Q: The target is a Ricin B lectin domain-containing protein from Gnathostomata: MIPSFGAFYQAVTMHRQKPDNRVPDHQDIAFGALQQGSNCLDTLGHFADGVVGVYECHNAGGNQEWALTKGKSVKHMDLCLTVVDRVAGSLIKLQGCRDNDSRQKWEQIENNAKLRHVGSNLCLDSRNTRSGGLTVEICNPSLSQQWKFTLNLQQ

The starting nanobody, numbered sequentially along its chain, is: QVQLVESGGGLVQPGGSLRLSCAASGFTLSDFAPGWYRQAPGKQRELVARFTVSGRLNYADSVKGRFTISGDNAKNTVYLQMNSLKPEDTAVYYCNAIGPFPPPGRPYYQYWGQGTQVTVSS

Computed backbone of the complex, before any changes:
């Protein structure tokens, strides 16, 4: 007997809101899935102090839904991508969002095709997702550093 | 038993319209992110339209402005209104529902319908 699909997922499913195809938040710089080819940034179901990874894009929101906020954070629910150590190769962690935390400030560069940590000038990189998770690395032209939001809310 | 059943496909002339329906049984569709995919002969299955779990709408660029996804929670059903149909819209259309919050180490769970054929031809 196959267990009911919904029994496990219903515990984490958010209350459904009305459909809206407009930009989701007045202040966000970018929103939606953060794509690298056919893969998307994904929380992998982790919470605070968890690593992030990539997974095939499903375009259903959930663990693949991110905002680049006006405050320069890359935010999923109440968690923000955080550079714990400002050294190339260091893992990115999810941590509670804090408005004045320089470890959580990101900017789009190269025509919105890459994400760079403000202050360290290191780039979000997927090269180590098989071994540990996303890291920051010296910015380079690698496809592992190519990231685009599905919805860009500024020019 | 869990099931998604599509209906509403058929043969239509270019410029015509069709409305597809997908009724879910054995689970509550609004607990998932429902959507529509299509697969044309010799091509990979592609997303057409989807609700996110928060209720936002995602459309493929090729159908924006022509197709509209909608839902009726009371009927446990999702719809695809297809207007201004073109020969390149010819495909089998599949209903899908995905639970987009798997916990760590668990796979994404998806339900698929059997598909309904849409043929746009003069």

A: All structures and binding effects here are computed, and only experiments could confirm them.

Q: The first round is R50K/F51Y, in CDR2. What do these mutations do?

A: The binder's Arg50 hydrogen-bonds to the backbone of target His58 and rests on Ala60, which the binder's Phe51 only grazes. The variant ranks worse, so the starting design remains the reference. No reliable pose emerges. The shorter lysine may miss the hydrogen bond, but either mutation could be responsible.

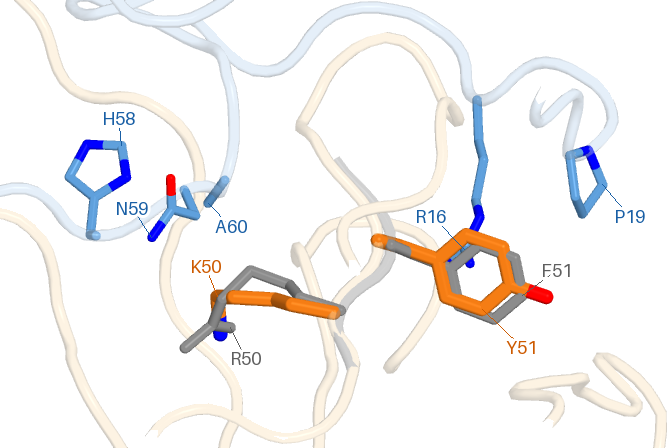
R50K/F51Y is laid onto the earlier pose near target His58, Asn59 and Ala60, with old side chains gray, new ones orange and target residues blue. These views use one predicted model apiece and draw its polar contacts as dashes; the text counts only contacts that most of the models share.

Q: What about D31I, in CDR1?

A: Asp31 has no consistent contact with the target. With isoleucine, the nanobody is expected to be a weaker binder. Its placement becomes uncertain, and no lost contact explains why.

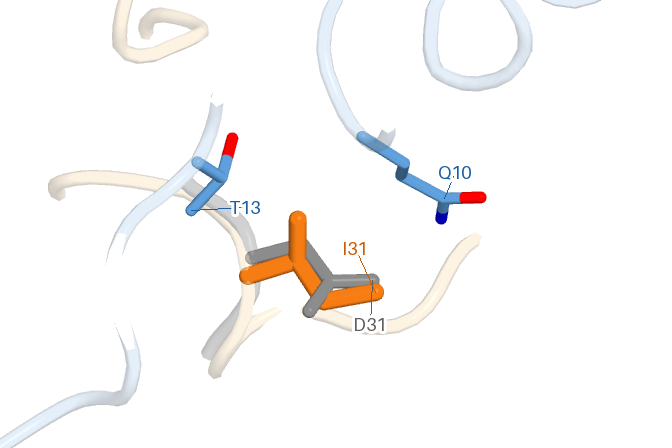
D31I is laid onto the earlier pose near target Gln10 and Thr13.

Q: And P107L, in CDR3?

A: Pro107 also lacks a stable contact. This variant ranks far worse and has no dependable pose. Proline restricts the backbone, so it may shape the loop for the neighbors that do touch the target.

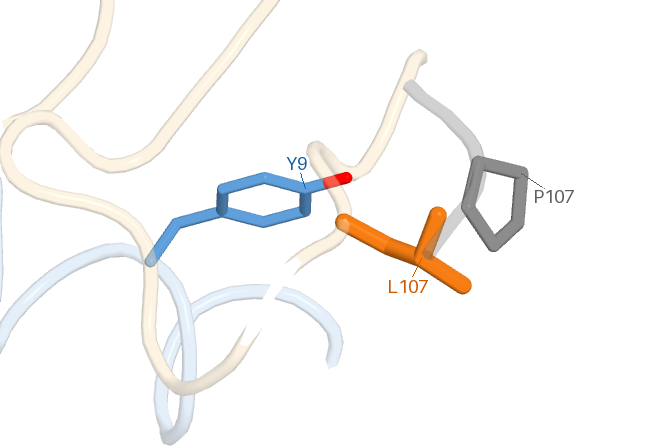
P107L is laid onto the earlier pose near target Tyr9.

Q: How does G99D fare in the same loop?

A: Gly99 just brushes target Tyr9. The mutant is expected to be a stronger binder and becomes the reference. Asp99 makes no lasting contact itself, but the pose moves: the binder's Asn58 now packs against target Asn59, and its Pro100 against Gly61. Replacing a flexible glycine may help settle the loop.

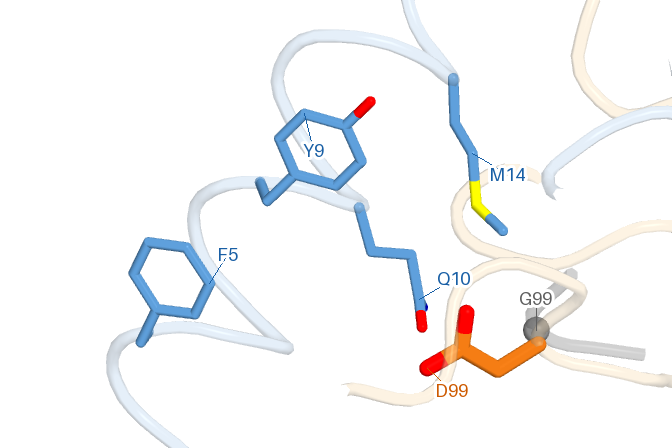
G99D is shown with target Phe5, Tyr9, Gln10 and Met14.

Q: What happens next door with P100T?

A: Pro100 lies against target Ala60, Gly61 and Gly62 and forms a backbone-to-backbone hydrogen bond with Asn63. Threonine ranks far worse, leaving no trustworthy pose. The compact proline ring probably fits this glycine-rich loop while holding its own backbone in position to bond.

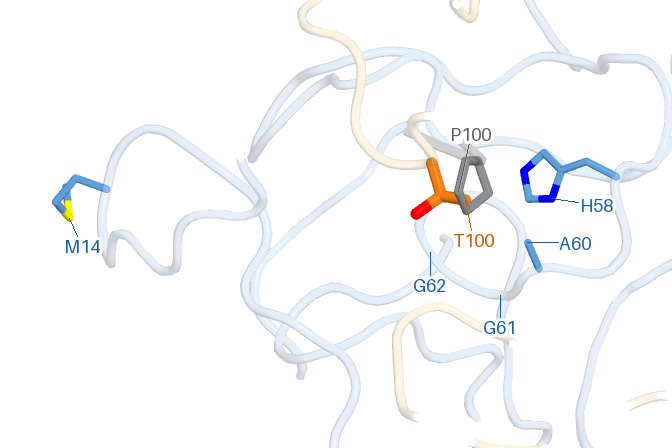
P100T is shown with target His58, Ala60, Gly61 and Gly62.

Q: What does D31Y do?

A: In the current reference, Asp31 only skims target His15. The ranking is about the same, and the mutation is not kept. Tyr31 packs on target Met14, and the shifted pose brings the binder's Phe101 against Arg16. Extra contact evidently need not improve a prediction.

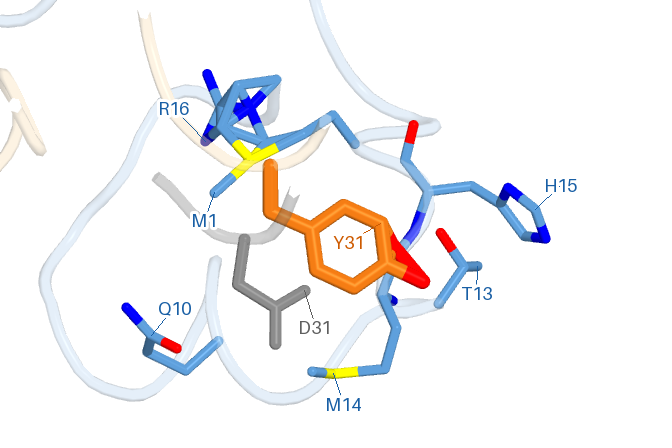
D31Y is shown with target Thr13, Met14, His15 and Arg16.

Q: And I98F, in CDR3?

A: Ile98 sits against target His58. A much weaker binder is expected with phenylalanine, and no convincing pose is found. The larger, rigid ring may not fit the space beside the histidine.

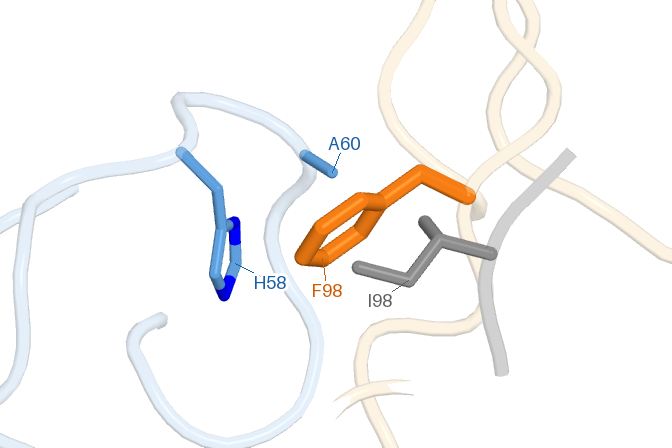
I98F is shown with target His58 and Ala60.

Q: How does R50Y compare with the reference?

A: Arg50 still bonds to the backbone of target His58 and touches Ala60. The variant ranks worse. Tyr50 bonds to the backbone of target Asn59 instead and packs on Asn59 and Ala60. As the pose shifts, the binder's Asn58 loses its hydrogen bond and packing with Asn59, and its Pro100 leaves Gly61. Arginine's reach and hydrogen-bonding group seem to suit this spot, which would also fit the lysine result.

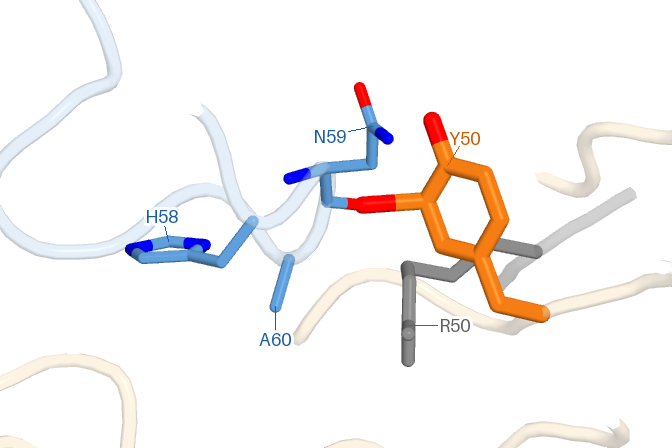
R50Y is shown with target His58, Asn59 and Ala60.

Q: What comes of V53I, also in CDR2?

A: Val53 shares a backbone-to-backbone hydrogen bond with target Ala60. Isoleucine ranks better, and the reference now carries V53I/G99D. The bond survives a shift in pose, while the binder's Asn58 stops packing on target Asn59. These contacts do not explain the gain.

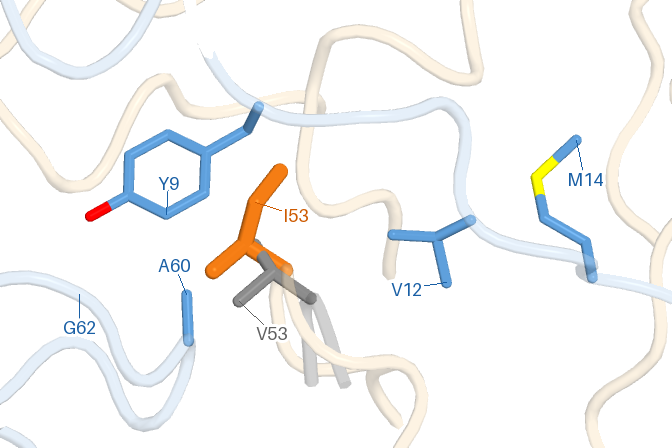
V53I is shown with target Tyr9, Val12, Met14, Ala60 and Gly62.

Q: And R56G, further along that loop?

A: Arg56 leans on target Phe31 and forms a salt bridge with Glu65. The glycine version is expected to be a weaker binder. Gly56 holds no regular contact, and the pose moves. Losing both the charge pairing and the packing of a long side chain is the likely cost.

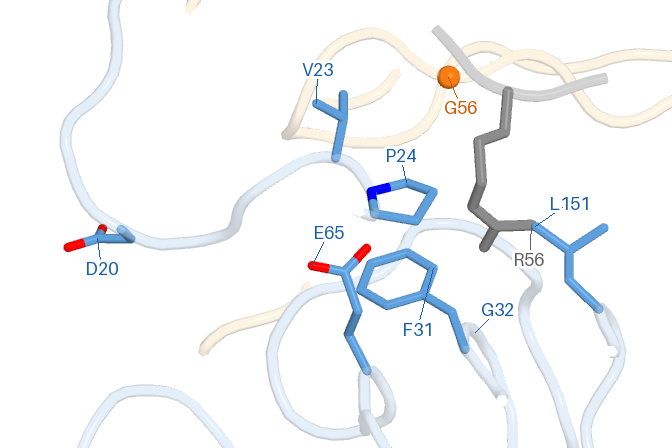
R56G is shown with target Asp20, Pro24, Phe31 and Glu65.

Q: What about D31Q/P102R, spanning CDR1 and CDR3?

A: Asp31 has no persistent contact here, while the backbone of Pro102 hydrogen-bonds to target Asn63. The pair ranks far better and joins the reference. Gln31 packs on target Arg16, and Arg102 only grazes Asn63. In the new pose, the backbone of the binder's Phe101 takes over the bond to Asn63, its Ser54 meets target Asp20, and its Pro100 reaches His58.

The binder's Ala33, Arg56 and Pro104 give up packing on target Ala60, Phe31 and Gly45, respectively. The benefit may come from this rearrangement, and neither mutation can be credited alone.

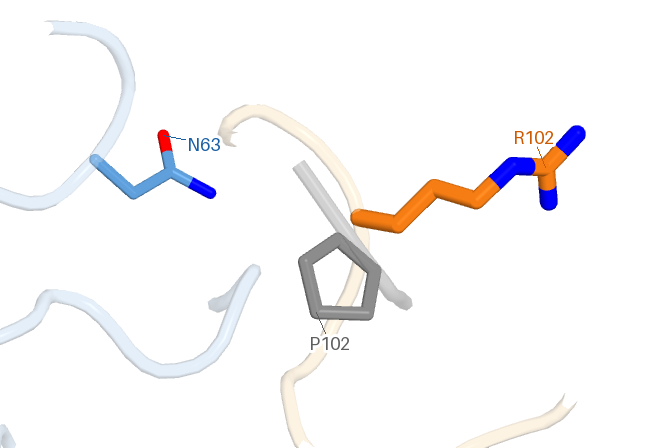
P102R is shown with target Asn63.

Q: How does P100H fare in this new setting?

A: Pro100 now touches target His58, Ala60, Gly61 and Gly62 and keeps its backbone bond to Asn63. Histidine is expected to make a much weaker binder, with no reliable pose. As with threonine, the loss of proline's shape and rigidity is the probable cause.

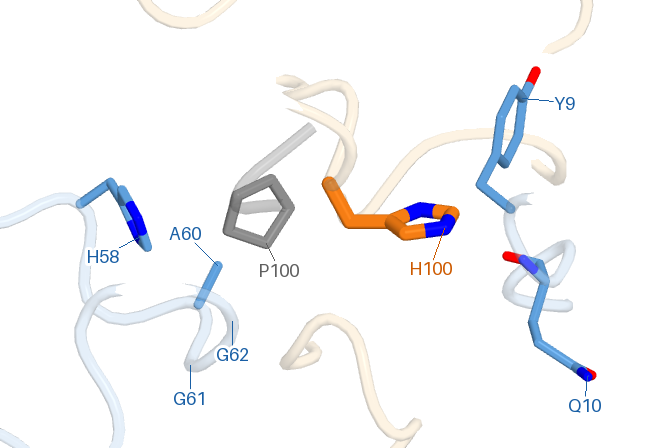
P100H is shown with target His58, Ala60, Gly61 and Gly62.

Q: What does T28P do in CDR1?

A: Thr28 makes no sustained contact with the target. The ranking is essentially unchanged, so the reference stays. Pro28 makes none either, though the pose moves and the binder's Ser54 stops packing on target Asp20. This position seems to contribute little.

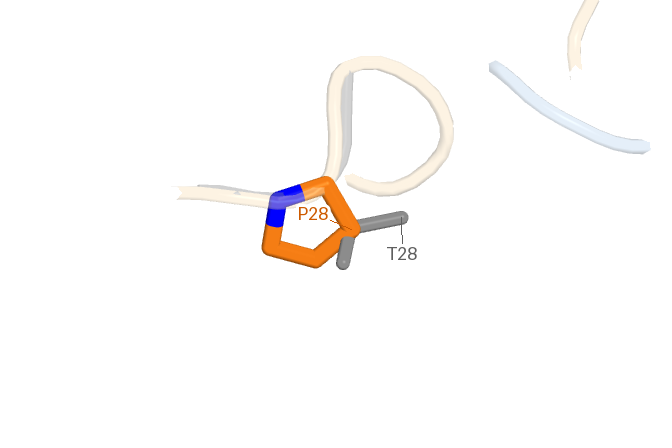
T28P is shown with the old binder laid onto the new pose and no target residue close enough to draw.

Q: And S54N, in CDR2?

A: Ser54 hydrogen-bonds to target Asp20 and packs against it. The variant ranks level with the reference and is not adopted. Asn54 keeps the hydrogen bond in a shifted pose, without the packing. Either small polar side chain can apparently serve the aspartate.

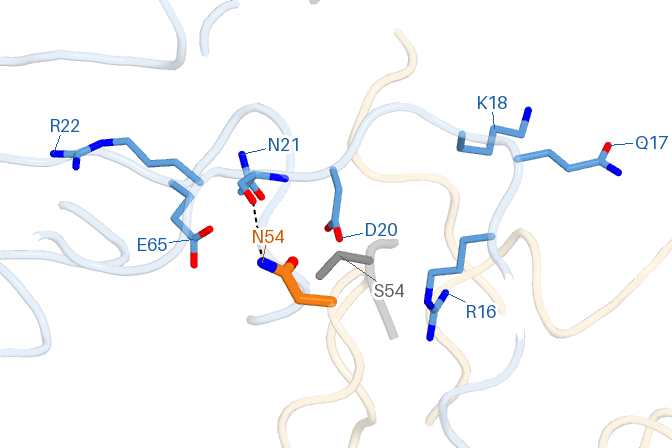
S54N is shown with target Asp20 and neighbors including Lys18, Asn21 and Arg22.

Q: What about L57I, in the same loop?

A: Leu57 has no regular partner on the target. Predicted binding is about the same, and leucine stays. The pose shifts, but Ile57 finds no partner either, as might be expected of a similar side chain with little role in the interface.

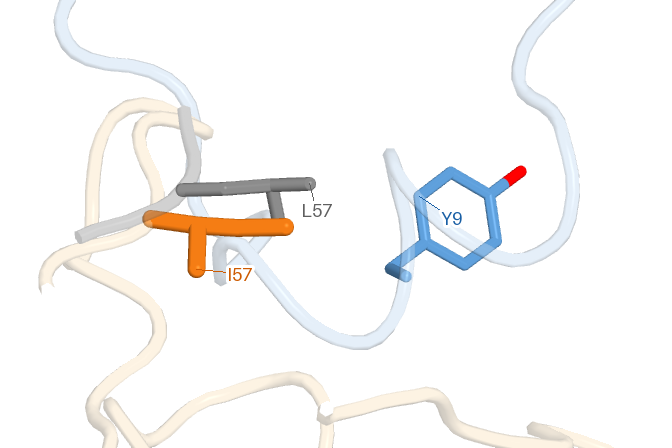
L57I is shown with target Tyr9.

Q: How does T52Y turn out?

A: Thr52, in CDR2, rests on target Ala60. This mutant ranks worse. Tyr52 spreads across target Asn59, Ala60 and Gly61, but the pose shifts and the binder's Asn58 loses its hydrogen bond to the Asn59 backbone. The bulky ring probably displaces its neighbors, and R50Y loses the same bond.

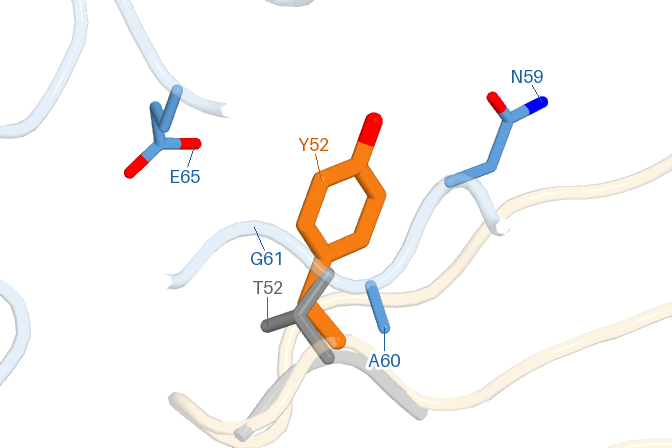
T52Y is shown with target Asn59, Ala60, Gly61 and Glu65.

Q: Which design is best overall?

A: The one carrying D31Q/V53I/G99D/P102R, which ranks far better than the start and has a confidently predicted interface. Its sequence is: QVQLVESGGGLVQPGGSLRLSCAASGFTLSQFAPGWYRQAPGKQRELVARFTISGRLNYADSVKGRFTISGDNAKNTVYLQMNSLKPEDTAVYYCNAIDPFRPPGRPYYQYWGQGTQVTVSS

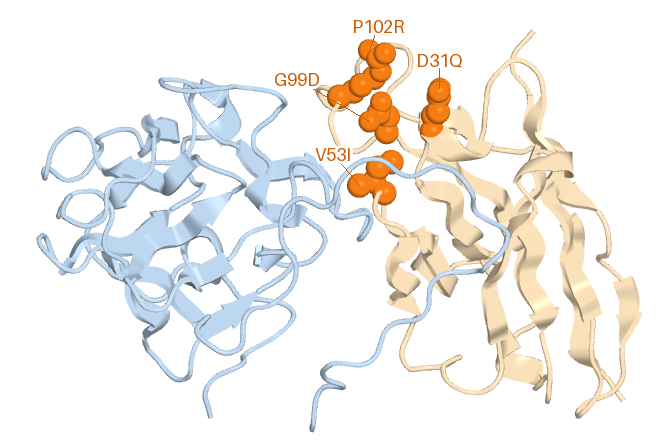
The whole final complex is shown with the target pale blue, the binder pale orange and the side chains that differ from the start as orange spheres.

Q: What does this target want from a binder?

A: The predictions favor a close fit to the target loop from His58 to Asn63, largely through hydrogen bonds to its backbone. The binder's Arg50, Asn58, Ile53 and Pro100 bond to the backbones of target His58, Asn59, Ala60 and Asn63, respectively. The preferred side chains are arginine at 50, a small one such as threonine at 52, isoleucine at 53 and 98, and proline at 100. Proline is also favored at 107, probably for loop shape.

Around that core, the final model pairs charged and polar groups. The binder's Arg56 forms salt bridges with target Asp20 and Glu65, and its Asp99 forms one with Lys18. Serine or asparagine at binder position 54 can bond to Asp20. Gln31, which lies against target Arg16, is favored together with Arg102. The binder's Pro104 and Tyr109 also pack on target Tyr55, and its Pro34 and Phe51 on Met14, though no round isolates those contacts.

The predictions argue against aromatic rings at binder positions 50, 52 and 98, against replacing Pro100 or Pro107, and against stripping the side chain from Arg56. Added packing appears to be a poor trade when it costs a hydrogen bond to the target's central loop.